# Substitutions in a nanobody against an antitoxin

An aspartate sits beside a lysine on one helix of the target, an antitoxin, placing opposite charges side by side. The binder facing them is a 124-residue nanobody. Every structure and binding effect here is a computed prediction, and none has been measured in a laboratory.

Target sequence, possibly a single domain: METYDIYFKEGTDFANKGFSLKDKAKAIRMAEDMLAERKGYVKDFVGGTISVMCKETKEEVWSKLIEEV

Starting nanobody: QVQLVESGGGLVQAGGSLRLSCAASRRDDSITRFAWFRQAPGKEREFVAKIRWYAGITTYGDSVKGRFTISRDNAEYLVYLQMDSLKPEDTAVYYCAAATYSSRTYGPEAFRYWGQGTQVTVSS

Backbone model:
């Protein structure tokens, strides 16, 4: 069973939300919403990336650069 | 404009402890990092510690790792520097600083707001 979490990375620093979401499309939509709102962890990681990863396989299924606005 | 004010400095014997506090005049949601720097007479300003405000990730200068701890209180909008096992070479003016964006540097040039500093003197 594959589950998904949302990760933030900039340089050697990274953090994750700690989700175990079964629905890949929902996980991606949540990450897109976070990026659009530009709150919390997104603000800390401007210049880095937000991504959705499968926790079991370590596959990155979605990623975006967190650009300065 | 945000003003930063440090407190908690003073005279302490080697091996002792001090806790510095940094208060901001108002909450500014664009601030993403707080840091402590220090400057001893005749020396360049030195990075001490940094915290990413939202994620809580901390980074330390090599000379203070294991002895100093940066932390924050989100409810009171305060940043602390706990200094343990103090040495005479820790004697300096300590500055609180804040940055809105800094993905590429940790140097003083990355920080937009600065406090006036608080003196820490460690006697042998």
């Amino acid at each position: 069973m594959e589950t998904y979490d949302i990760y933030f990375k900039e340089g050697t620093d990274f953090a994750n939300k700690g989700f175990s979401l079964k629905d890949k499309a929902k996980a991606i939509r949540m990450a897109e919403d976070m990026l659009a709102e530009r709150k919390g962890y997104v603000k800390d990681f401007v210049g880095g990336t937000i991504s959705v990863m499968c926790k079991e396989t370590k596959e990155e299924v979605w990623s975006k650069l967190i650009e300065e606005v | 404009q945000v003003q930063l004010v440090e407190s908690g400095g003073g005279l302490v014997q080697a091996g002792g402890s001090l806790r510095l506090s940094c208060a901001a005049s108002r909450r500014d949601d664009s601030i993403t990092r707080f840091a402590w720097f220090r400057q001893a007479p005749g020396k360049e300003r030195e990075f001490v510690a940094k915290i990413r405000w939202y994620a809580g990730i901390t980074t330390y200068g090599d000379s203070v790792k294991g002895r100093f701890t940066i932390s924050r209180d989100n409810a009171e909008y305060l940043v602390y520097l706990q200094m343990d096992s103090l040495k005479p070479e820790d004697t300096a003016v300590y500055y609180c600083a804040a940055a809105t964006y800094s993905s590429r540097t940790y140097g003083p040039e990355a920080f937009r707001y600065w406090g006036q500093g608080t003196q820490v003197t460690v006697s042998s």

Numbering runs sequentially along each chain, with no antibody scheme. The site includes the target's helical Tyr41, Lys43, Asp44 and Phe45, strand residues Glu10, Asp13, Phe14 and Ala15, and loop residues Thr12 and Gly40. All substitutions are in the nanobody's binding loops, CDR1 to CDR3. Each mutant is built on and compared with the working design, the best so far.

## Thr32 to Asp, Arg33 to His

Q: In CDR1, Thr32 rests against target Lys43, and Arg33 grazes target Asp44. If I introduce Asp32 and His33, does predicted binding go down?

A: Yes, it drops, and no reliable pose emerges. Adding an acid while removing a positive charge may suit this acidic site poorly.

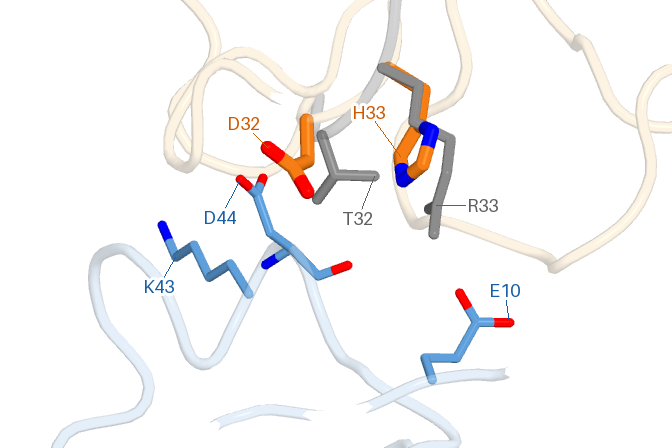
Thr32 to Asp and Arg33 to His, overlaid on the earlier pose near target Glu10, Lys43 and Asp44, with old side chains gray, new ones orange and target residues blue. Each close-up shows one of several predicted models, with close polar atoms joined by dashes; the description keeps to bonds found in a majority of the models.

## Tyr54 to Arg, Ala55 to Trp

Q: In CDR2, Tyr54 lies against target Gly40, Lys43 and Asp44, and Ala55 against target Tyr41. Both backbones hydrogen-bond to that Asp44. How would you rate Arg54 with Trp55?

A: Harmful to predicted binding, most likely. The model cannot place the mutant confidently, perhaps because tryptophan crowds a close backbone approach.

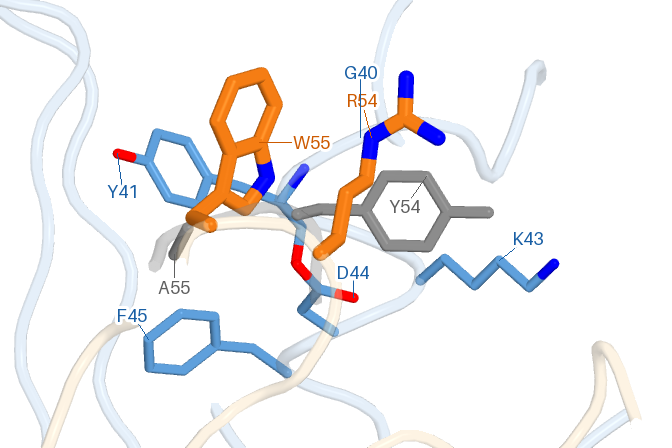
Tyr54 to Arg and Ala55 to Trp near target Gly40, Tyr41, Lys43, Asp44 and Phe45.

## Arg33 to Asn

Q: Arg33 only brushes target Asp44. Quick sanity check on asparagine there: gain, loss or wash?

A: A predicted loss, with no dependable pose. So faint a contact hardly explains this, though arginine's charge may attract the target's acids from a distance.

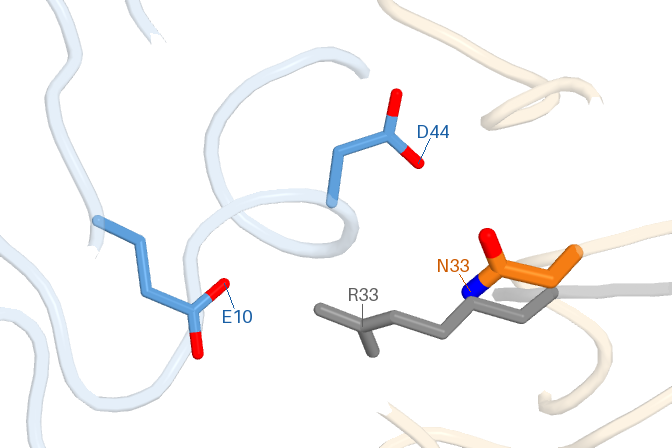
Arg33 to Asn near target Glu10 and Asp44.

## Arg52 to Asn, Trp53 to Tyr

Q: CDR2's Arg52 forms salt bridges with target Glu10 and Asp13 and hydrogen-bonds to the target's Asp44 backbone, while Trp53 skims that aspartate. Is the Asn52, Tyr53 mutant predicted to bind more strongly?

A: No, it appears weaker, and its placement is uncertain. Asparagine may give up the salt bridges without offering anything in return, though Tyr53 could also contribute.

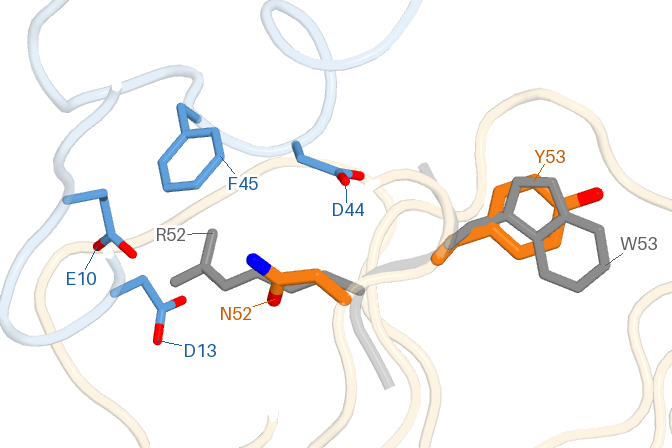
Arg52 to Asn and Trp53 to Tyr near target Glu10, Asp13, Asp44 and Phe45.

## Arg52 to Leu, Tyr101 to Lys

Q: Arg52 pairs with target Glu10 and Asp13, and CDR3's Tyr101 leans on target Val46 and Glu68. Do Leu52 and Lys101 improve predicted binding?

A: Yes, and this becomes the working design. Leu52 nestles against target Asp13, Asp44 and Phe45, while Lys101 forms a salt bridge with target Glu68.

The pose shifts. Arg33 now pairs with target Asp13, Tyr106 meets target Thr12, and Thr32 moves from target Lys43 to Asp44. Asp29 loses its backbone hydrogen bond to target Lys43, and Ile57 leaves target Asp13. Leucine plausibly suits the phenylalanine's nonpolar ring while Arg33 takes over the charge pairing, but neither substitution is tested alone.

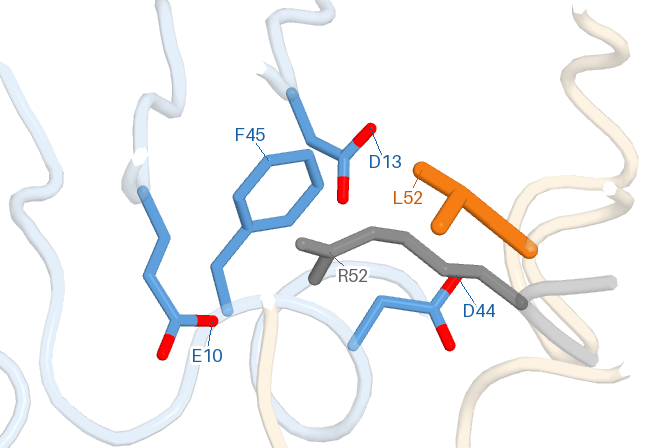
Arg52 to Leu near target Glu10, Asp13, Asp44 and Phe45.

## Ile57 to Val

Q: CDR2's Ile57 now sits against target Ala15. If I introduce valine, does predicted binding go down?

A: No, it goes up, and Val57 is carried forward. It only lightly touches target Phe14 and Ala15. The contacts do not explain the gain, though a shorter side chain may fit more easily beside this strand.

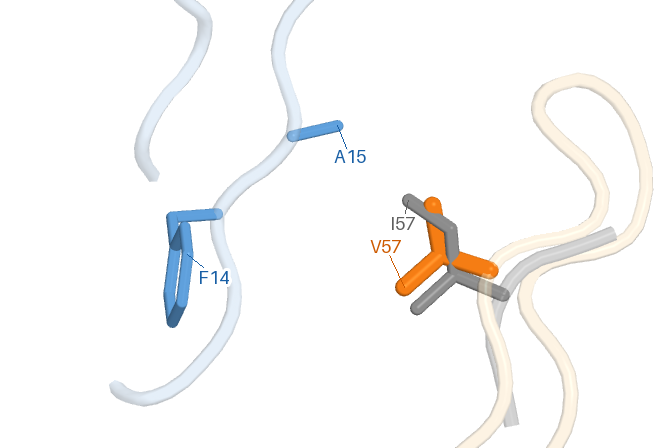
Ile57 to Val near target Phe14 and Ala15.

## Thr32 to Arg, Arg33 to Lys

Q: Thr32 contacts target Asp44. Arg33 bridges target Glu10 and Asp13 and hydrogen-bonds to the target's Asp44 backbone. How would you rate Arg32 with Lys33?

A: Very harmful to predicted binding. Arg32 lies on target Val46, and Lys33 keeps only the bridge to target Asp13. In CDR3, Lys101 loses its salt bridge, and Ser102 and Ser103 lose hydrogen bonds to the target's backbone. Lysine probably cannot serve as many partners as arginine's broad tip, and bulk at 32 may add strain.

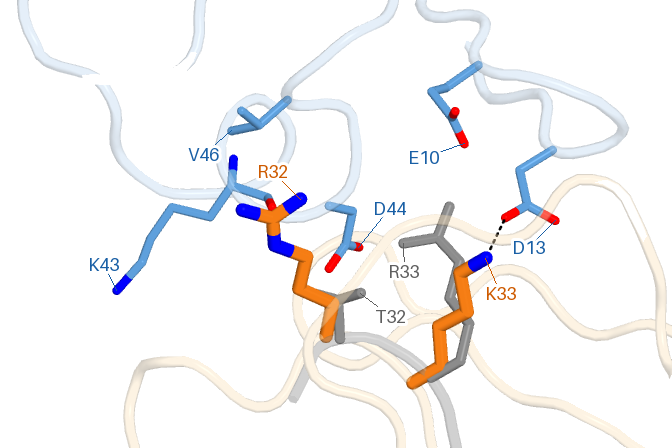
Thr32 to Arg and Arg33 to Lys near target Glu10, Asp13, Lys43, Asp44 and Val46.

## Leu52 to Tyr, Tyr54 to Glu

Q: Leu52 touches target Asp13 and Phe45. Tyr54 covers target Gly40, Lys43 and Asp44, now hydrogen-bonding to the lysine too. Quick check on Tyr52 with Glu54: gain, loss or wash?

A: A large predicted loss, without a trustworthy pose. Tyrosine may overfill leucine's space, and glutamate may be repelled by target Asp44.

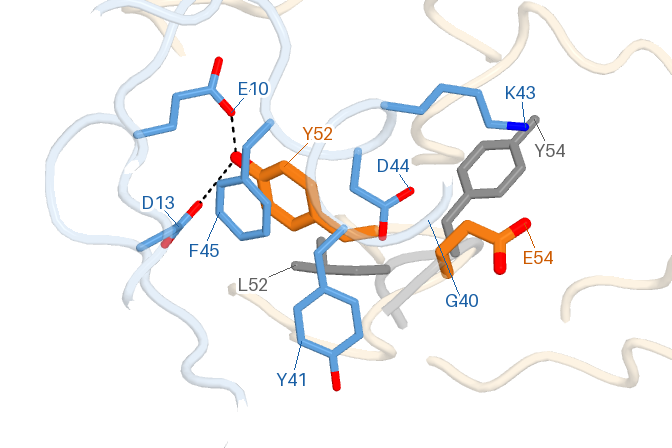
Leu52 to Tyr and Tyr54 to Glu near target Glu10, Asp13, Gly40, Tyr41, Lys43, Asp44 and Phe45.

## Arg104 to Asn

Q: CDR3's Arg104 grazes target Thr12. Is the Asn104 mutant predicted to bind more strongly?

A: No, it appears comparable, so the working design keeps its arginine. Asn104 just brushes target Gly11 and Thr12, suggesting a peripheral position.

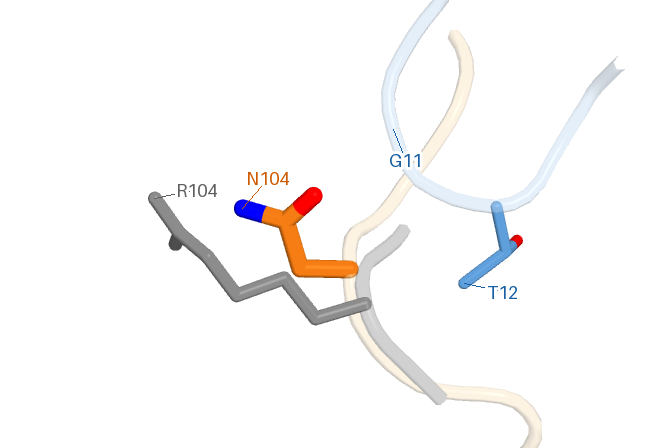
Arg104 to Asn near target Gly11 and Thr12.

## Tyr54 to Arg, Ser103 to Arg

Q: Tyr54 spans target Gly40, Lys43 and Asp44, and Ser103 hydrogen-bonds through its backbone to target Thr12. Does arginine at both positions improve predicted binding?

A: No, it makes it worse. Arg54 gains a salt bridge with target Asp44 but brings positive charge close to target Lys43. Arg103 makes no lasting contact, and Ser102 loses its bond to the target's Glu10 backbone. Repulsion and a loosened CDR3 may together outweigh the new bridge.

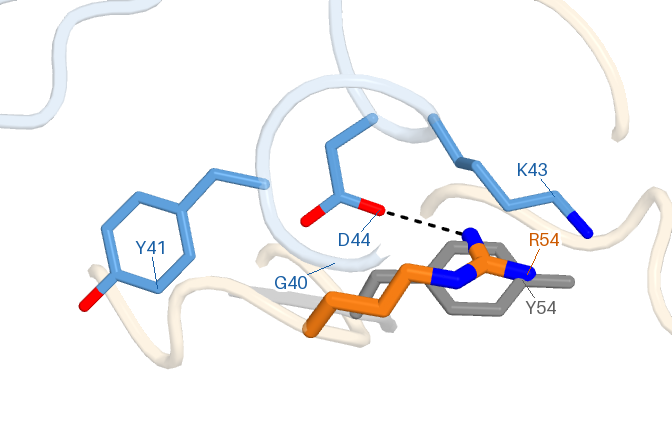
Tyr54 to Arg near target Gly40, Tyr41, Lys43 and Asp44.

## Lys50 to Pro, Val57 to Lys

Q: CDR2's Lys50 forms a salt bridge with target Asp13, and Val57 skims target Phe14 and Ala15. If I introduce Pro50 and Lys57, does predicted binding go down?

A: Yes, sharply, and the model finds no convincing pose. Proline cannot form the salt bridge and may distort the backbone, while Lys57 brings charge toward nonpolar residues.

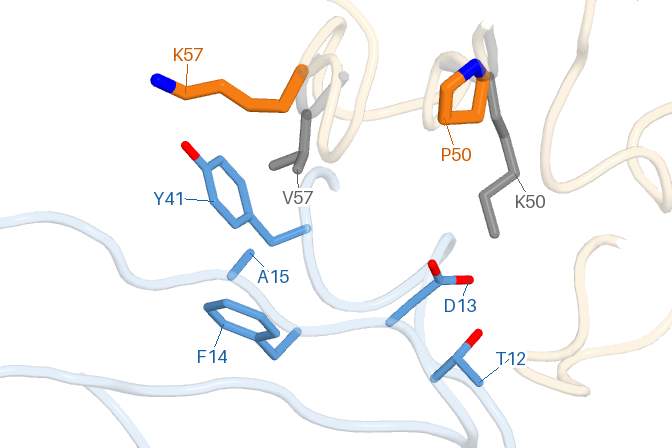
Lys50 to Pro and Val57 to Lys, overlaid on the earlier pose near target Thr12, Asp13, Phe14, Ala15 and Tyr41.

## Tyr54 to Phe, Ser102 to Asp

Q: Tyr54 hydrogen-bonds to target Lys43, and Ser102 to target Asp13 and the target's Glu10 backbone. How would you rate Phe54 with Asp102?

A: Very harmful, by prediction. Phe54 keeps the packing and backbone bond but loses the bond to the lysine. Asp102 holds no stable contact, and Ser103 lets go of target Thr12. Repulsion between Asp102 and the two target acids is a plausible cause, though the missing hydroxyl may also count.

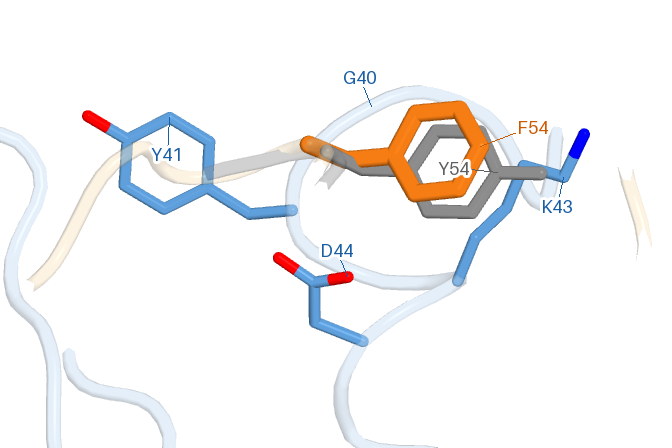
Tyr54 to Phe near target Gly40, Tyr41, Lys43 and Asp44.

## Ala55 to Pro, Ser103 to Thr

Q: Ala55 touches target Tyr41 and bonds through its backbone to target Asp44. Ser103's backbone bonds to target Thr12. Quick check on Pro55 with Thr103: gain, loss or wash?

A: A large predicted loss, with no reliable placement. Proline lacks a backbone NH, so it probably breaks the bond to the aspartate. Threonine's share is unknown.

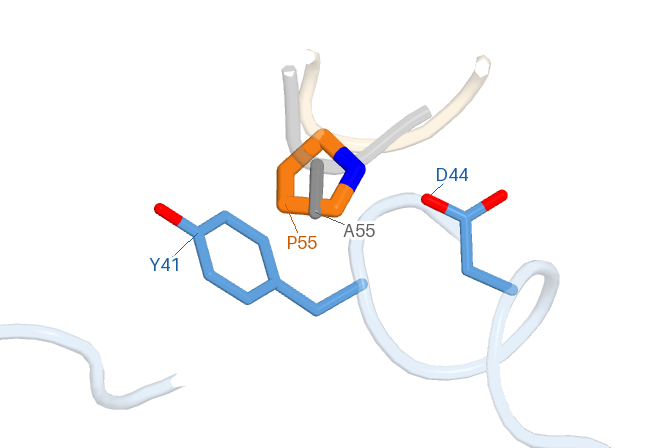
Ala55 to Pro, overlaid on the earlier pose near target Tyr41 and Asp44.

## Leu52 to Asn, Tyr54 to Pro

Q: Leu52 rests on target Asp13 and Phe45, and Tyr54's backbone bonds to target Asp44. Is the Asn52, Pro54 mutant predicted to bind more strongly?

A: No, it appears far weaker, and its pose is unresolved. The pair likely sacrifices both nonpolar packing and a backbone hydrogen bond.

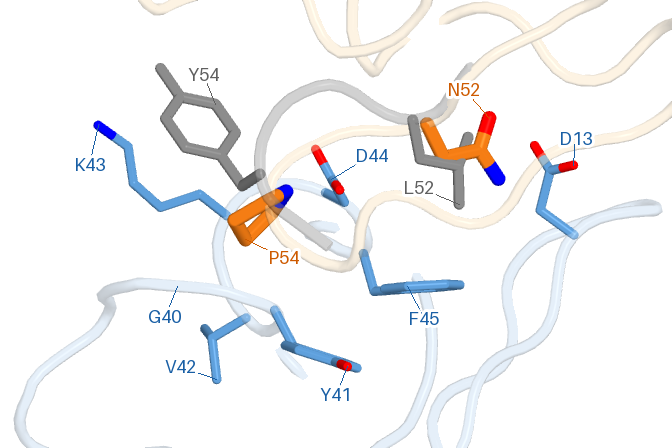
Leu52 to Asn and Tyr54 to Pro, overlaid on the earlier pose near target Asp13 and Gly40 through Phe45.

## Asp29 to Thr

Q: CDR1's Asp29 now only grazes target Lys43. Does threonine improve predicted binding?

A: No, it is roughly neutral, and Asp29 stays. Thr29 touches the lysine just as lightly, so the negative charge seems to add little.

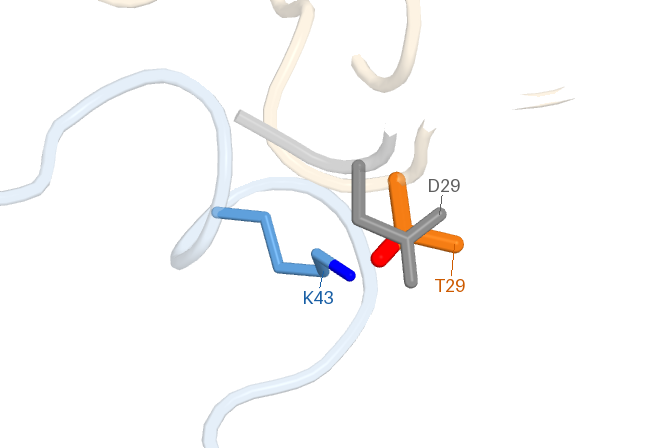
Asp29 to Thr near target Lys43.

## Lys50 to Arg, Arg104 to Asn

Q: Lys50 pairs with target Asp13, and Arg104 brushes target Thr12. If I introduce Arg50 and Asn104, does predicted binding go down?

A: No, it goes up, and both enter the working design. Arg50 keeps the salt bridge, and Asn104 skims target Glu10. Asp29 regains its backbone bond to target Lys43, and Thr32 returns there from target Asp44. The bridges from Arg33 to target Asp13 and from Lys101 to target Glu68 disappear.

Because Asn104 alone is neutral, Arg50 is the likelier source of the gain. Its broad, charged tip may grip the aspartate better.

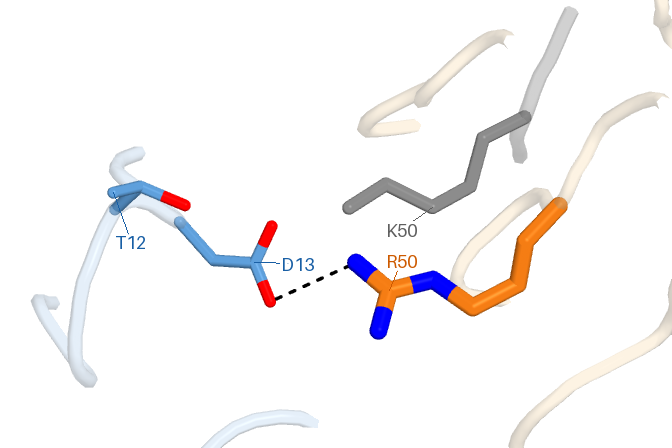
Lys50 to Arg near target Thr12 and Asp13.

## Thr32 to His

Q: Thr32 again rests against target Lys43. How would you rate histidine there?

A: Very harmful to predicted binding, although His32 touches both target Lys43 and Asp44. The contacts alone do not explain this. The ring may be too bulky for a spot that suits threonine.

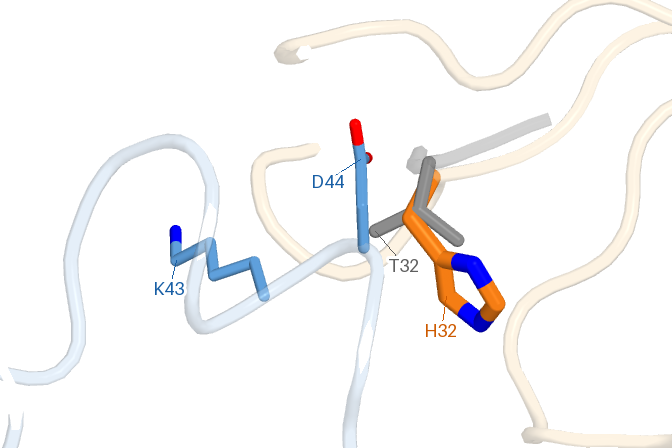
Thr32 to His near target Lys43 and Asp44.

## Arg50 to Glu

Q: Arg50 forms a salt bridge with target Asp13. Quick check on glutamate: gain, loss or wash?

A: A large predicted loss, leaving no credible pose. Reversing the charge probably turns attraction into repulsion.

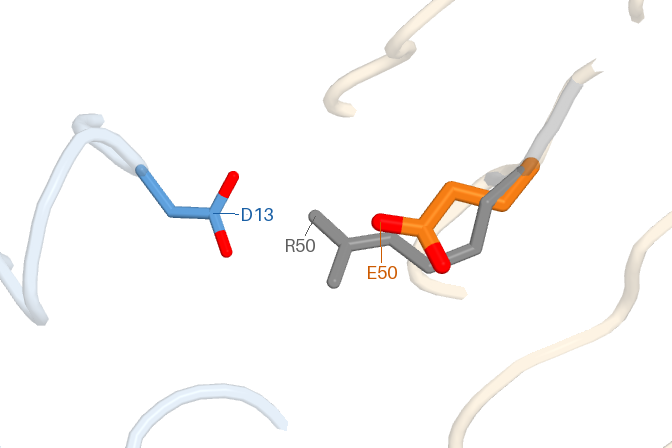
Arg50 to Glu, overlaid on the earlier pose near target Asp13.

## Asp29 to Gly, Tyr54 to Ile

Q: Asp29's backbone bonds to target Lys43, and Tyr54 lies across target Gly40, Lys43 and Asp44. Is the Gly29, Ile54 mutant predicted to bind more strongly?

A: No, it appears far weaker. Ile54 keeps tyrosine's contacts and Arg33 regains target Asp13, but Gly29 and Thr32 both leave target Lys43. Glycine may loosen CDR1, or isoleucine may cover the helix less well than a flat ring.

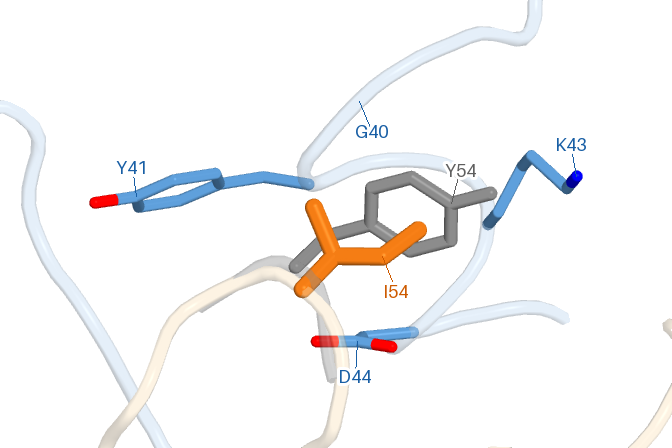
Tyr54 to Ile near target Gly40, Tyr41, Lys43 and Asp44.

## The resulting design

The best design carries Lys50 to Arg, Arg52 to Leu, Ile57 to Val, Tyr101 to Lys and Arg104 to Asn. It is predicted to bind far better than the start, with moderate confidence in the modelled interface.

Final nanobody: QVQLVESGGGLVQAGGSLRLSCAASRRDDSITRFAWFRQAPGKEREFVARILWYAGVTTYGDSVKGRFTISRDNAEYLVYLQMDSLKPEDTAVYYCAAATKSSNTYGPEAFRYWGQGTQVTVSS

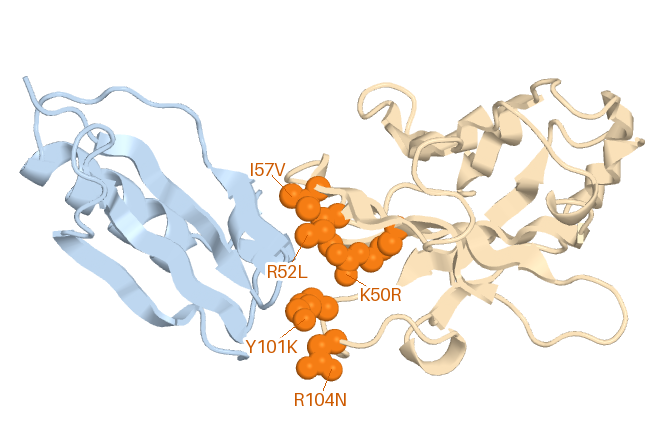
The whole final complex, with the target pale blue, the nanobody pale orange and side chains that differ from the start as orange spheres.

## What this target wants from a binder

The predictions favor positive charge facing the target's acidic strand, with nanobody Arg50 at target Asp13, and Arg33 at target Glu10 and the Asp44 backbone. Along the helix, they favor Leu52 against target Phe45, Tyr54 across target Gly40, Lys43 and Asp44, and a small Ala55 beside target Tyr41. The backbones of binder positions 54 and 55 both bond to target Asp44. These three CDR2 positions change only in paired substitutions, so their individual preferences are less certain.

Compact side chains are favored at binder positions 32 and 57: threonine beside target Lys43, and valine over isoleucine. Position 104 accepts arginine or asparagine, and position 29 accepts aspartate or threonine.

The predictions argue against acids near target Glu10 and Asp13, prolines in CDR2, bulk at binder positions 32 and 55, and replacing Arg33. An added contact or salt bridge does not by itself ensure better predicted binding.